Student: The surface this nanobody covers is a patch of beta strands, with a little helix and loop, on the iron-sulfur cluster assembly protein CyaY from Paraferrimonas.

Target: MTDSEFHQVADDFMNRVEHAIDSNELDIDVDRSGNVMTLEFDDGGQLVLNKQEPLHELWLASKLGASHYQYRGDNKDWFDERNQITLDVVLIDMVDKLSGEALDLS

Starting binder: QVKLEESGGGLVQAGGSLRLSCAASGRTFDILEMGWFRQTPGKERELVAAIQWNDGSTHYADSVKGRFTISRDNAKSTVYLQMNSLKPEDTAVYYCAALLWPKPGSYWGPGTQVTVSS

Folding the sequences together gives this model.
């Protein structure tokens, strides 16, 4: 995977998340700056998605820690090898827990 | 800003041990996670081990589980990688990295060479 390909698939994912929040009018403030996307919830909770170009990974961070996701071209998804789970599933779960909102990434 | 400096690399025989250190300086109180990564020429850089700064929980690549141990010294803002039972395939440049919170940016050290001879 080239750096250009990485940025394309990473930006596509971030665009999907932002679009899902906007189109469903979820009560989540979205900020994007460079390689970083921040989701801020009503109670002040935050999720941060960060592009890691040297690794071609996305890193999801919260005050509790970070998890790392590699792109799988065949699945067209972002996968956490440590926890054997996709970024979609983790984001949907965390948005539900932090806000009670249903994030639809389909 | 955070500056990272690795040390402890070198030449070692297979079965031997090395201990890498990575000292962080600058705005180190914002560190969320630090880790060790390695790279051989022509390959993508890969995770070796990481440690979460808040609770000390660790994660290892399968290839190094049971042989390598990551640890930290919060007072010195330093992370360590104890490498035991070294194999020739562990030969690489080892890089230290830090992820900061809540304003994330990745910071990388210049790398240290580890060479394991058979």
């Amino acid at each position: 995977m080239t750096d250009s390909e990485f940025h394309q698939v990473a930006d596509d994912f971030m665009n999907r998340v932002e679009h899902a929040i906007d189109s469903n009018e979820l009560d989540i403030d979205v900020d994007r700056s460079g390689n970083v996307m921040t989701l801020e919830f009503d109670d002040g909770g935050q999720l941060v998605l960060n592009k890691q170009e040297p690794l071609h990974e996305l890193w999801l961070a919260s005050k509790l820690g970070a998890s790392h996701y590699q792109y799988r071209g065949d699945n067209k998804d972002w996968f956490d090898e440590r926890n054997q789970i996709t970024l979609d599933v983790v984001l949907i779960d965390m948005v539900d827990k932090l806000s009670g909102e249903a994030l639809d990434l389909s | 800003q955070v500056k990272l400096e690795e040390s402890g690399g070198g030449l070692v025989q297979a079965g031997g041990s090395l201990r890498l250190s990575c000292a962080a300086s600058g705005r180190t109180f914002d560190i969320l996670e630090m880790g060790w990564f390695r790279q051989t020429p022509g390959k993508e850089r890969e995770l070796v081990a990481a440690i979460q700064w808040n609770d000390g929980s660790t994660h290892y690549a399968d290839s190094v589980k049971g042989r390598f141990t990551i640890s930290r010294d919060n007072a010195k803002s330093t992370v360590y990688l104890q490498m035991n039972s070294l194999k020739p395939e562990d030969t690489a440049v080892y890089y230290c990295a830090a992820l900061l919170w809540p304003k994330p940016g990745s910071y990388w050290g210049p790398g240290t060479q580890v060479t394991v001879s058979s």

Tutor: Every structure and outcome here is a computed prediction rather than a measurement. Numbering runs sequentially along each chain, not by an antibody scheme. In the binder's CDR3 loop, Leu99 rests on target Trp59 and Trp101 spreads across the strands. Glu33 in CDR1 hydrogen-bonds to target His68, while the binder's framework covers target Pro54 and Leu55. Each step is compared with the parent, the best design so far.

Student: Does N54Y push the predicted affinity up or down?

Tutor: Neither direction, it seems, so the parent stays. In CDR2, Asn54 hydrogen-bonds to the backbone of target Leu64, which tyrosine only grazes. That bond probably contributes little.

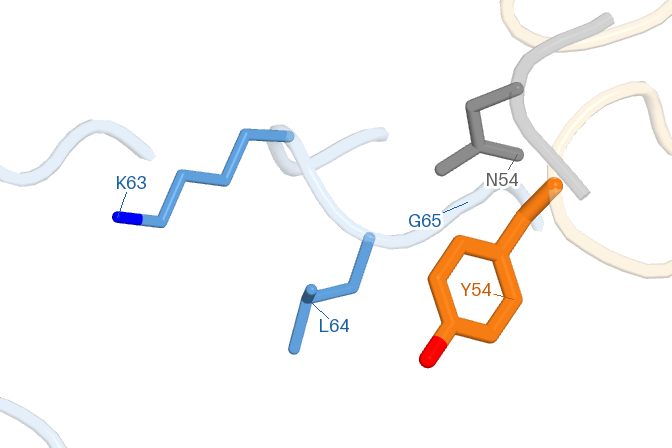
N54Y beside target Lys63, Leu64 and Gly65, with the old side chain gray, the new one orange and target residues blue. Throughout, dashed lines are the polar contacts of just the one model drawn; the discussion ignores those that don't recur across predictions.

Student: With E33F/L99N, is the binder predicted to become less sticky?

Tutor: Yes, less sticky, and both edits are dropped. They remove the glutamate bonded to target His68 and put a polar amide in place of the leucine against target Trp59. Either could hurt, but the variant has no reliable pose and their effects cannot be separated.

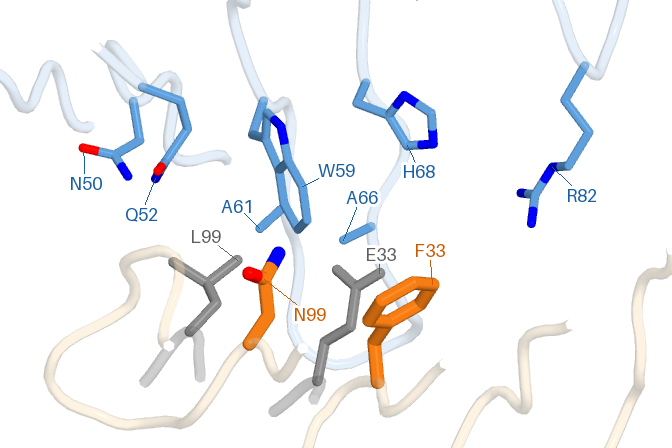
E33F/L99N with target Trp59, Ala66, His68 and Arg82.

Student: Does L99I lose or gain affinity relative to the parent?

Tutor: It gains predicted affinity and becomes the parent. Ile99 keeps the contact with target Trp59 and adds target Ala66, suggesting that a hydrophobic side chain branched nearer the backbone fits better. Binder Glu33 also settles against target His68. The gain comes even though binder Gln52 and Asn54 lose their hydrogen bonds to the target backbone.

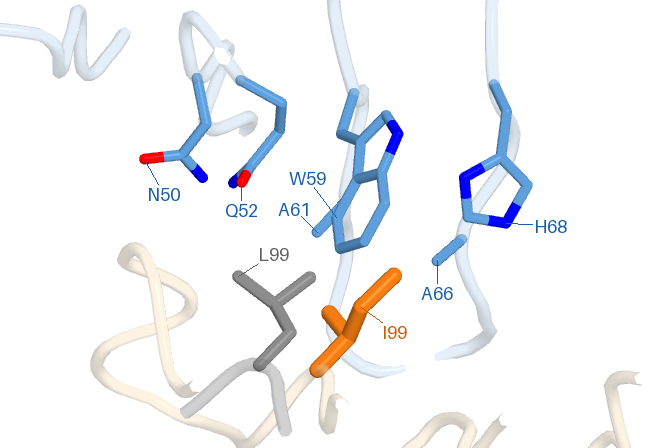
L99I with target Trp59, Ala61, Ala66 and His68.

Student: Up, down or flat: how does I99R affect modelled binding?

Tutor: Far down, so Ile99 stays. No trustworthy pose emerges. A likely reason is that burying a long, charged side chain against target Trp59 and Ala66 strips away its water without offering an opposite charge.

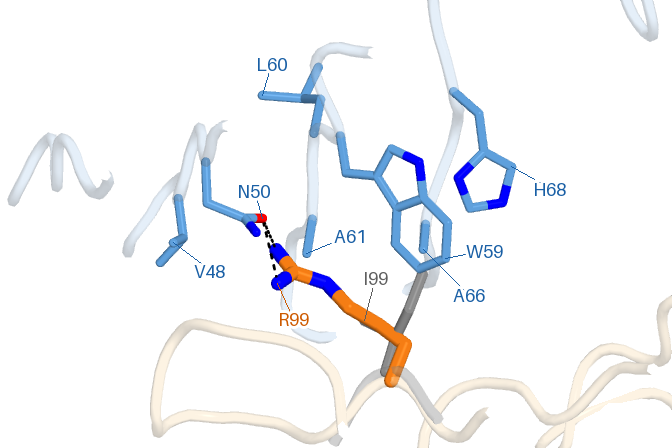
I99R with target Val48, Trp59, Ala61 and Ala66.

Student: How is the computed favorability of binding affected by W101R?

Tutor: It falls sharply, and the edit is discarded. Trp101 lies across target Gln46, Val48, Ala61, Ser62 and Lys63, whereas the arginine variant cannot be placed with confidence. Positive charge may be unwelcome on this partly nonpolar patch beside a lysine.

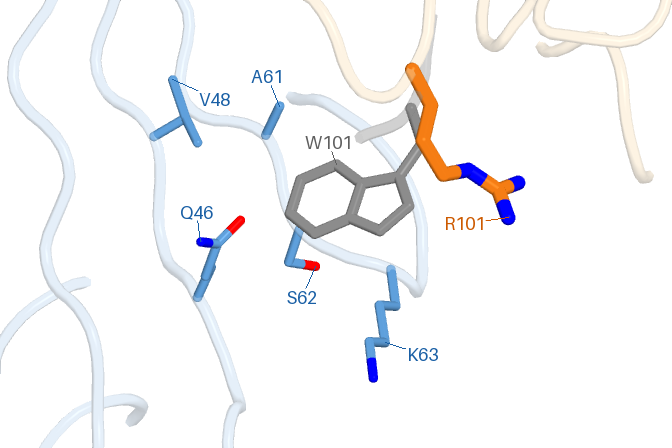
W101R with target Gln46, Val48, Ala61, Ser62 and Lys63.

Student: Which way does G105K push the expected affinity?

Tutor: Neither way, apparently, and the parent is unchanged. Gly105 in CDR3 just brushes target Asn50, and lysine only skims that residue and target Val36. Its flexible chain can presumably stay in water.

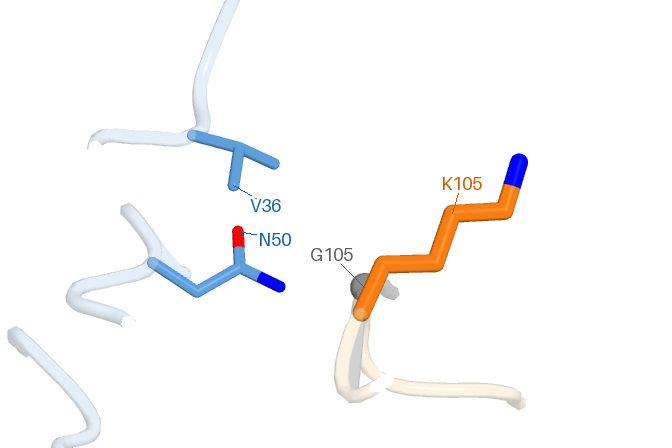
G105K near target Val36 and Asn50.

Student: Does K103F/S106A make the binder less sticky?

Tutor: No, it is predicted to be stickier, and both CDR3 edits carry forward. Ser106 gives up a hydrogen bond to target Gln52, and the alanine sits against target Trp59 instead. Neither lysine nor phenylalanine at 103 holds a steady contact here. Extra nonpolar cover on the tryptophan is a plausible explanation, but neither edit is tested alone.

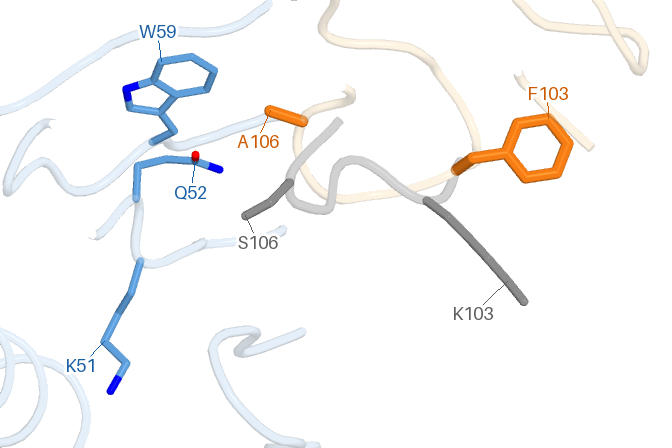
K103F/S106A with target Lys51, Gln52 and Trp59.

Student: Is affinity lost or gained with G105I?

Tutor: A great deal of predicted affinity is lost, so Gly105 remains. Glycine lightly touches target Val48 and Asn50, and isoleucine only glances off target Asn50, Gln52 and Trp59. Some contacts appear elsewhere, but binder Phe37 leaves target Trp59 and binder Arg45 loses its backbone hydrogen bond to target Pro54. Since an earlier parent tolerates lysine, size alone seems an unlikely cause. Branching next to the backbone may shift the loop and unsettle the framework.

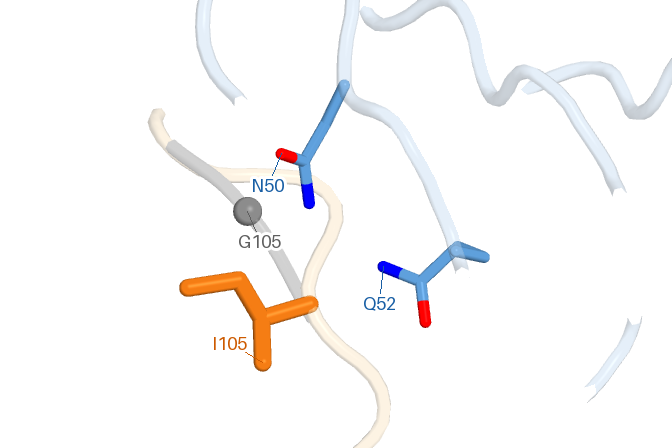
G105I near target Asn50 and Gln52.

Student: What does W101I do to the thermodynamic favorability of binding?

Tutor: It goes up in the prediction, giving a new parent. Tryptophan's broad contact shrinks to a light touch on target Ser62 and Lys63. Meanwhile binder Leu32 meets target Ala66, and binder Pro104 leaves target Val48 and forms a backbone hydrogen bond to target Asn50. Perhaps a smaller side chain that stays nonpolar, unlike arginine, lets the loop seat better.

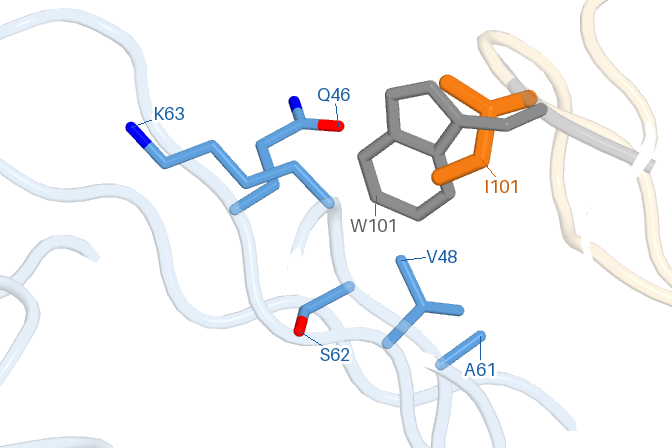
W101I with target Gln46, Val48, Ala61, Ser62 and Lys63.

Student: Does P104R move the modelled affinity up or down?

Tutor: Down by a lot, so Pro104 is kept. Its backbone hydrogen bond to target Asn50 disappears, and arginine finds no lasting partner. Proline's ring restricts the backbone and may hold CDR3 in the shape that bond requires.

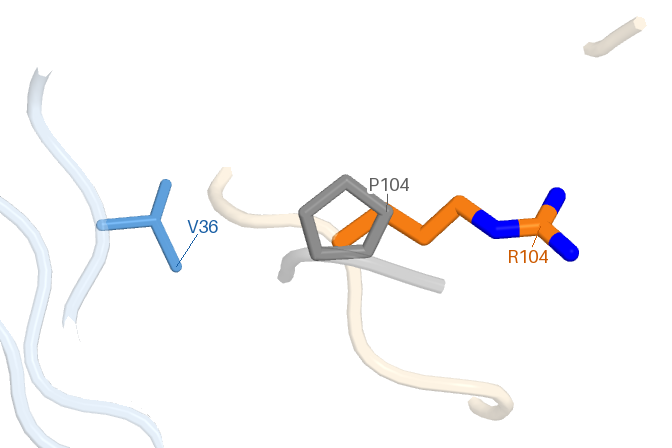
P104R near target Val36.

Student: With L32Y/I101L, should the binder be less sticky?

Tutor: Yes, far less by prediction, and neither edit is kept. In the parent, Leu32 of CDR1 rests on target Ala66, while Ile101 grazes target Ser62 and Lys63. The variant lacks a dependable pose, so the contacts cannot say which edit is responsible.

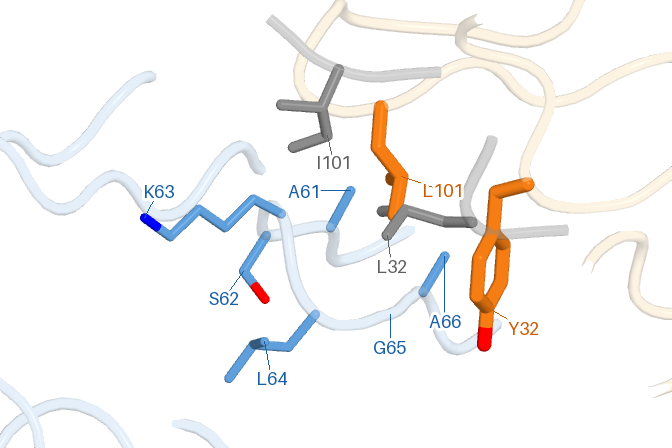
L32Y/I101L along target Ala61 through Ala66.

Student: Does L32Y/P102L gain or lose affinity against the parent?

Tutor: It loses predicted affinity heavily and is set aside. Binder Pro102 has only a faint contact with target Gln46, though it may shape CDR3, and again the new pose is uncertain. Both pairs share Tyr32, whose ring might crowd target Ala66, but no variant isolates it.

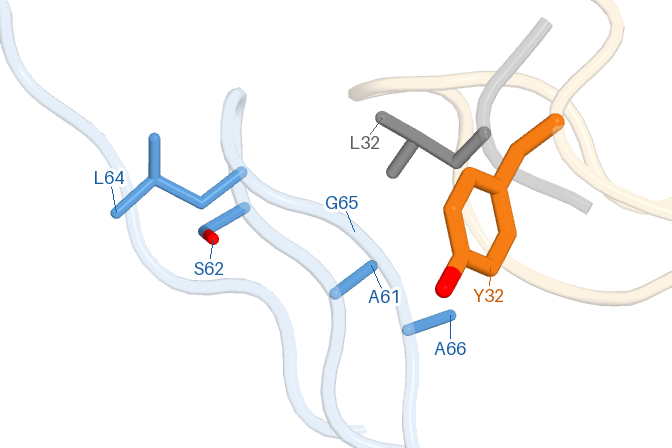
L32Y with target Ala61, Leu64, Gly65 and Ala66.

Student: Is computed binding up, down or flat with I99Y?

Tutor: Steeply down, so isoleucine stays. Tyrosine still contacts target Trp59 and Ala66 and even adds target Ala61. However, binder Leu32 comes off target Ala66, and the backbone hydrogen bonds from binder Arg45 and Pro104 are lost. The larger ring seems to fit at the expense of the surrounding interface.

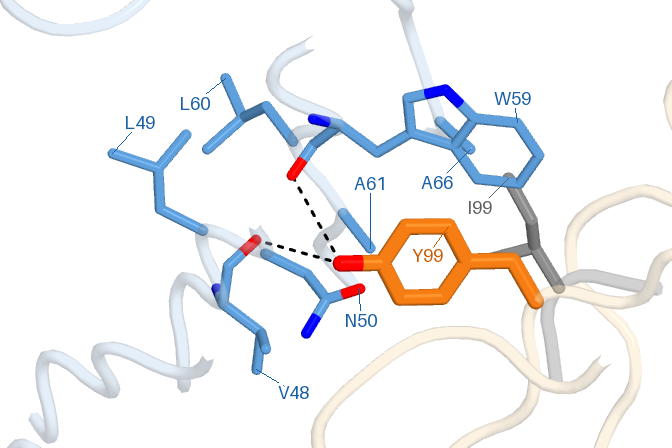
I99Y with target Asn50, Trp59, Ala61 and Ala66.

Student: How does E33D affect the predicted favorability of binding?

Tutor: It drops greatly, and Glu33 is retained. Glutamate lies against target His68, hydrogen-bonds to it and forms a salt bridge with target Arg82. Aspartate has the same charge but is one carbon shorter, so reach probably matters, though there is no reliable pose to confirm it.

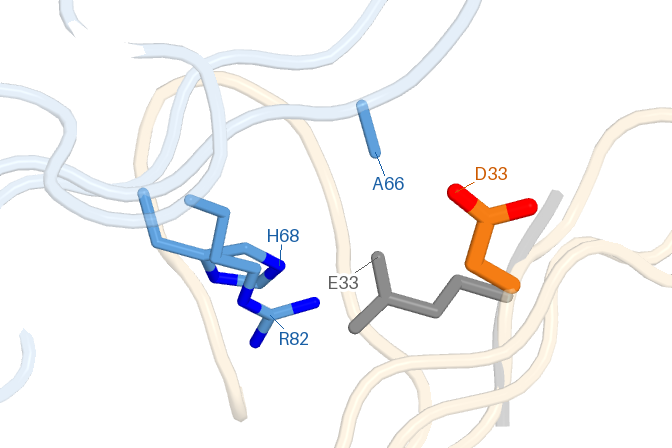
E33D, with the variant laid onto the parent's pose, near target Ala66, His68 and Arg82.

Student: In which direction does L100V push the expected affinity?

Tutor: Up, and this variant becomes the parent. Leu100 in CDR3 has no stable target contact, and valine only just reaches target Ala61. Binder Arg45 also regains contact with target Leu55. These small changes do not clearly explain the gain; an effect on loop shape is possible.

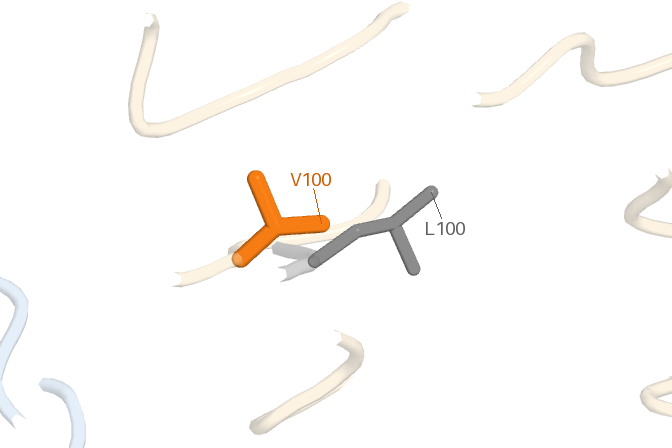
L100V, with no target residue close enough to be drawn.

Student: Does P104L leave the binder less sticky?

Tutor: Yes, less sticky in the prediction, so proline stays. Leucine nestles against target Val48, Ala61 and Ser62, but the backbone hydrogen bond to target Asn50 goes, and binder Leu32 and Ala97 lose contact with target Ala66 and Trp59, respectively. Arginine loses the same bond, which suggests that loop geometry counts for more here than added side-chain contact.

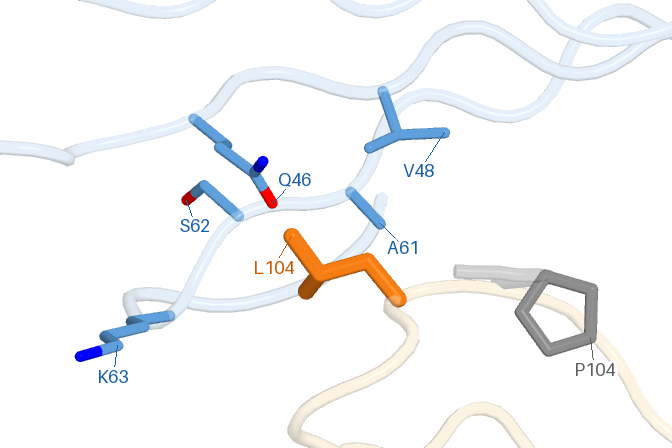
P104L, with the parent laid onto the new pose, near target Val48, Ala61 and Ser62.

Student: Which design is best overall?

Tutor: The one carrying L99I/L100V/W101I/K103F/S106A. It is predicted to bind far better than the start, and its interface is modelled with confidence.

Final binder: QVKLEESGGGLVQAGGSLRLSCAASGRTFDILEMGWFRQTPGKERELVAAIQWNDGSTHYADSVKGRFTISRDNAKSTVYLQMNSLKPEDTAVYYCAAIVIPFPGAYWGPGTQVTVSS

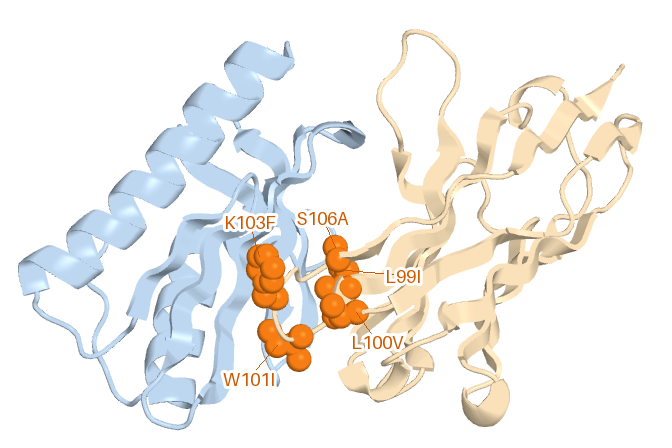
The whole final complex, with the target pale blue, the binder pale orange and side chains that differ from the start as orange spheres.

Student: What does this target want from a binder?

Tutor: The predictions favor nonpolar cover around target Trp59, supplied by binder Phe37, Ala97, Ile99, Ala106 and Trp108. Isoleucine does best of the residues tried at 99, while Ala106 is supported only together with Phe103, which ends up against target Val36. Compact hydrophobic residues also suit binder positions 100 and 101, and in the final design Ile101 sits against target Gln46, Ala61 and Ser62.

Around that core, they favor binder Glu33 reaching target His68 and Arg82, and binder Pro104 presenting its backbone to target Asn50. Binder Leu32 covers target Ala61 and Ala66. Framework Glu44 and Arg45 hold the target's Pro54 to His56 stretch, though no edit tests them.

The predictions argue against arginine at binder positions 99, 101 or 104, tyrosine at 99, a shorter acid at 33, leucine at 104, isoleucine at 105 and, less certainly, tyrosine at 32. They favor side chains that let the whole interface settle, even when a bigger one would touch more of the target.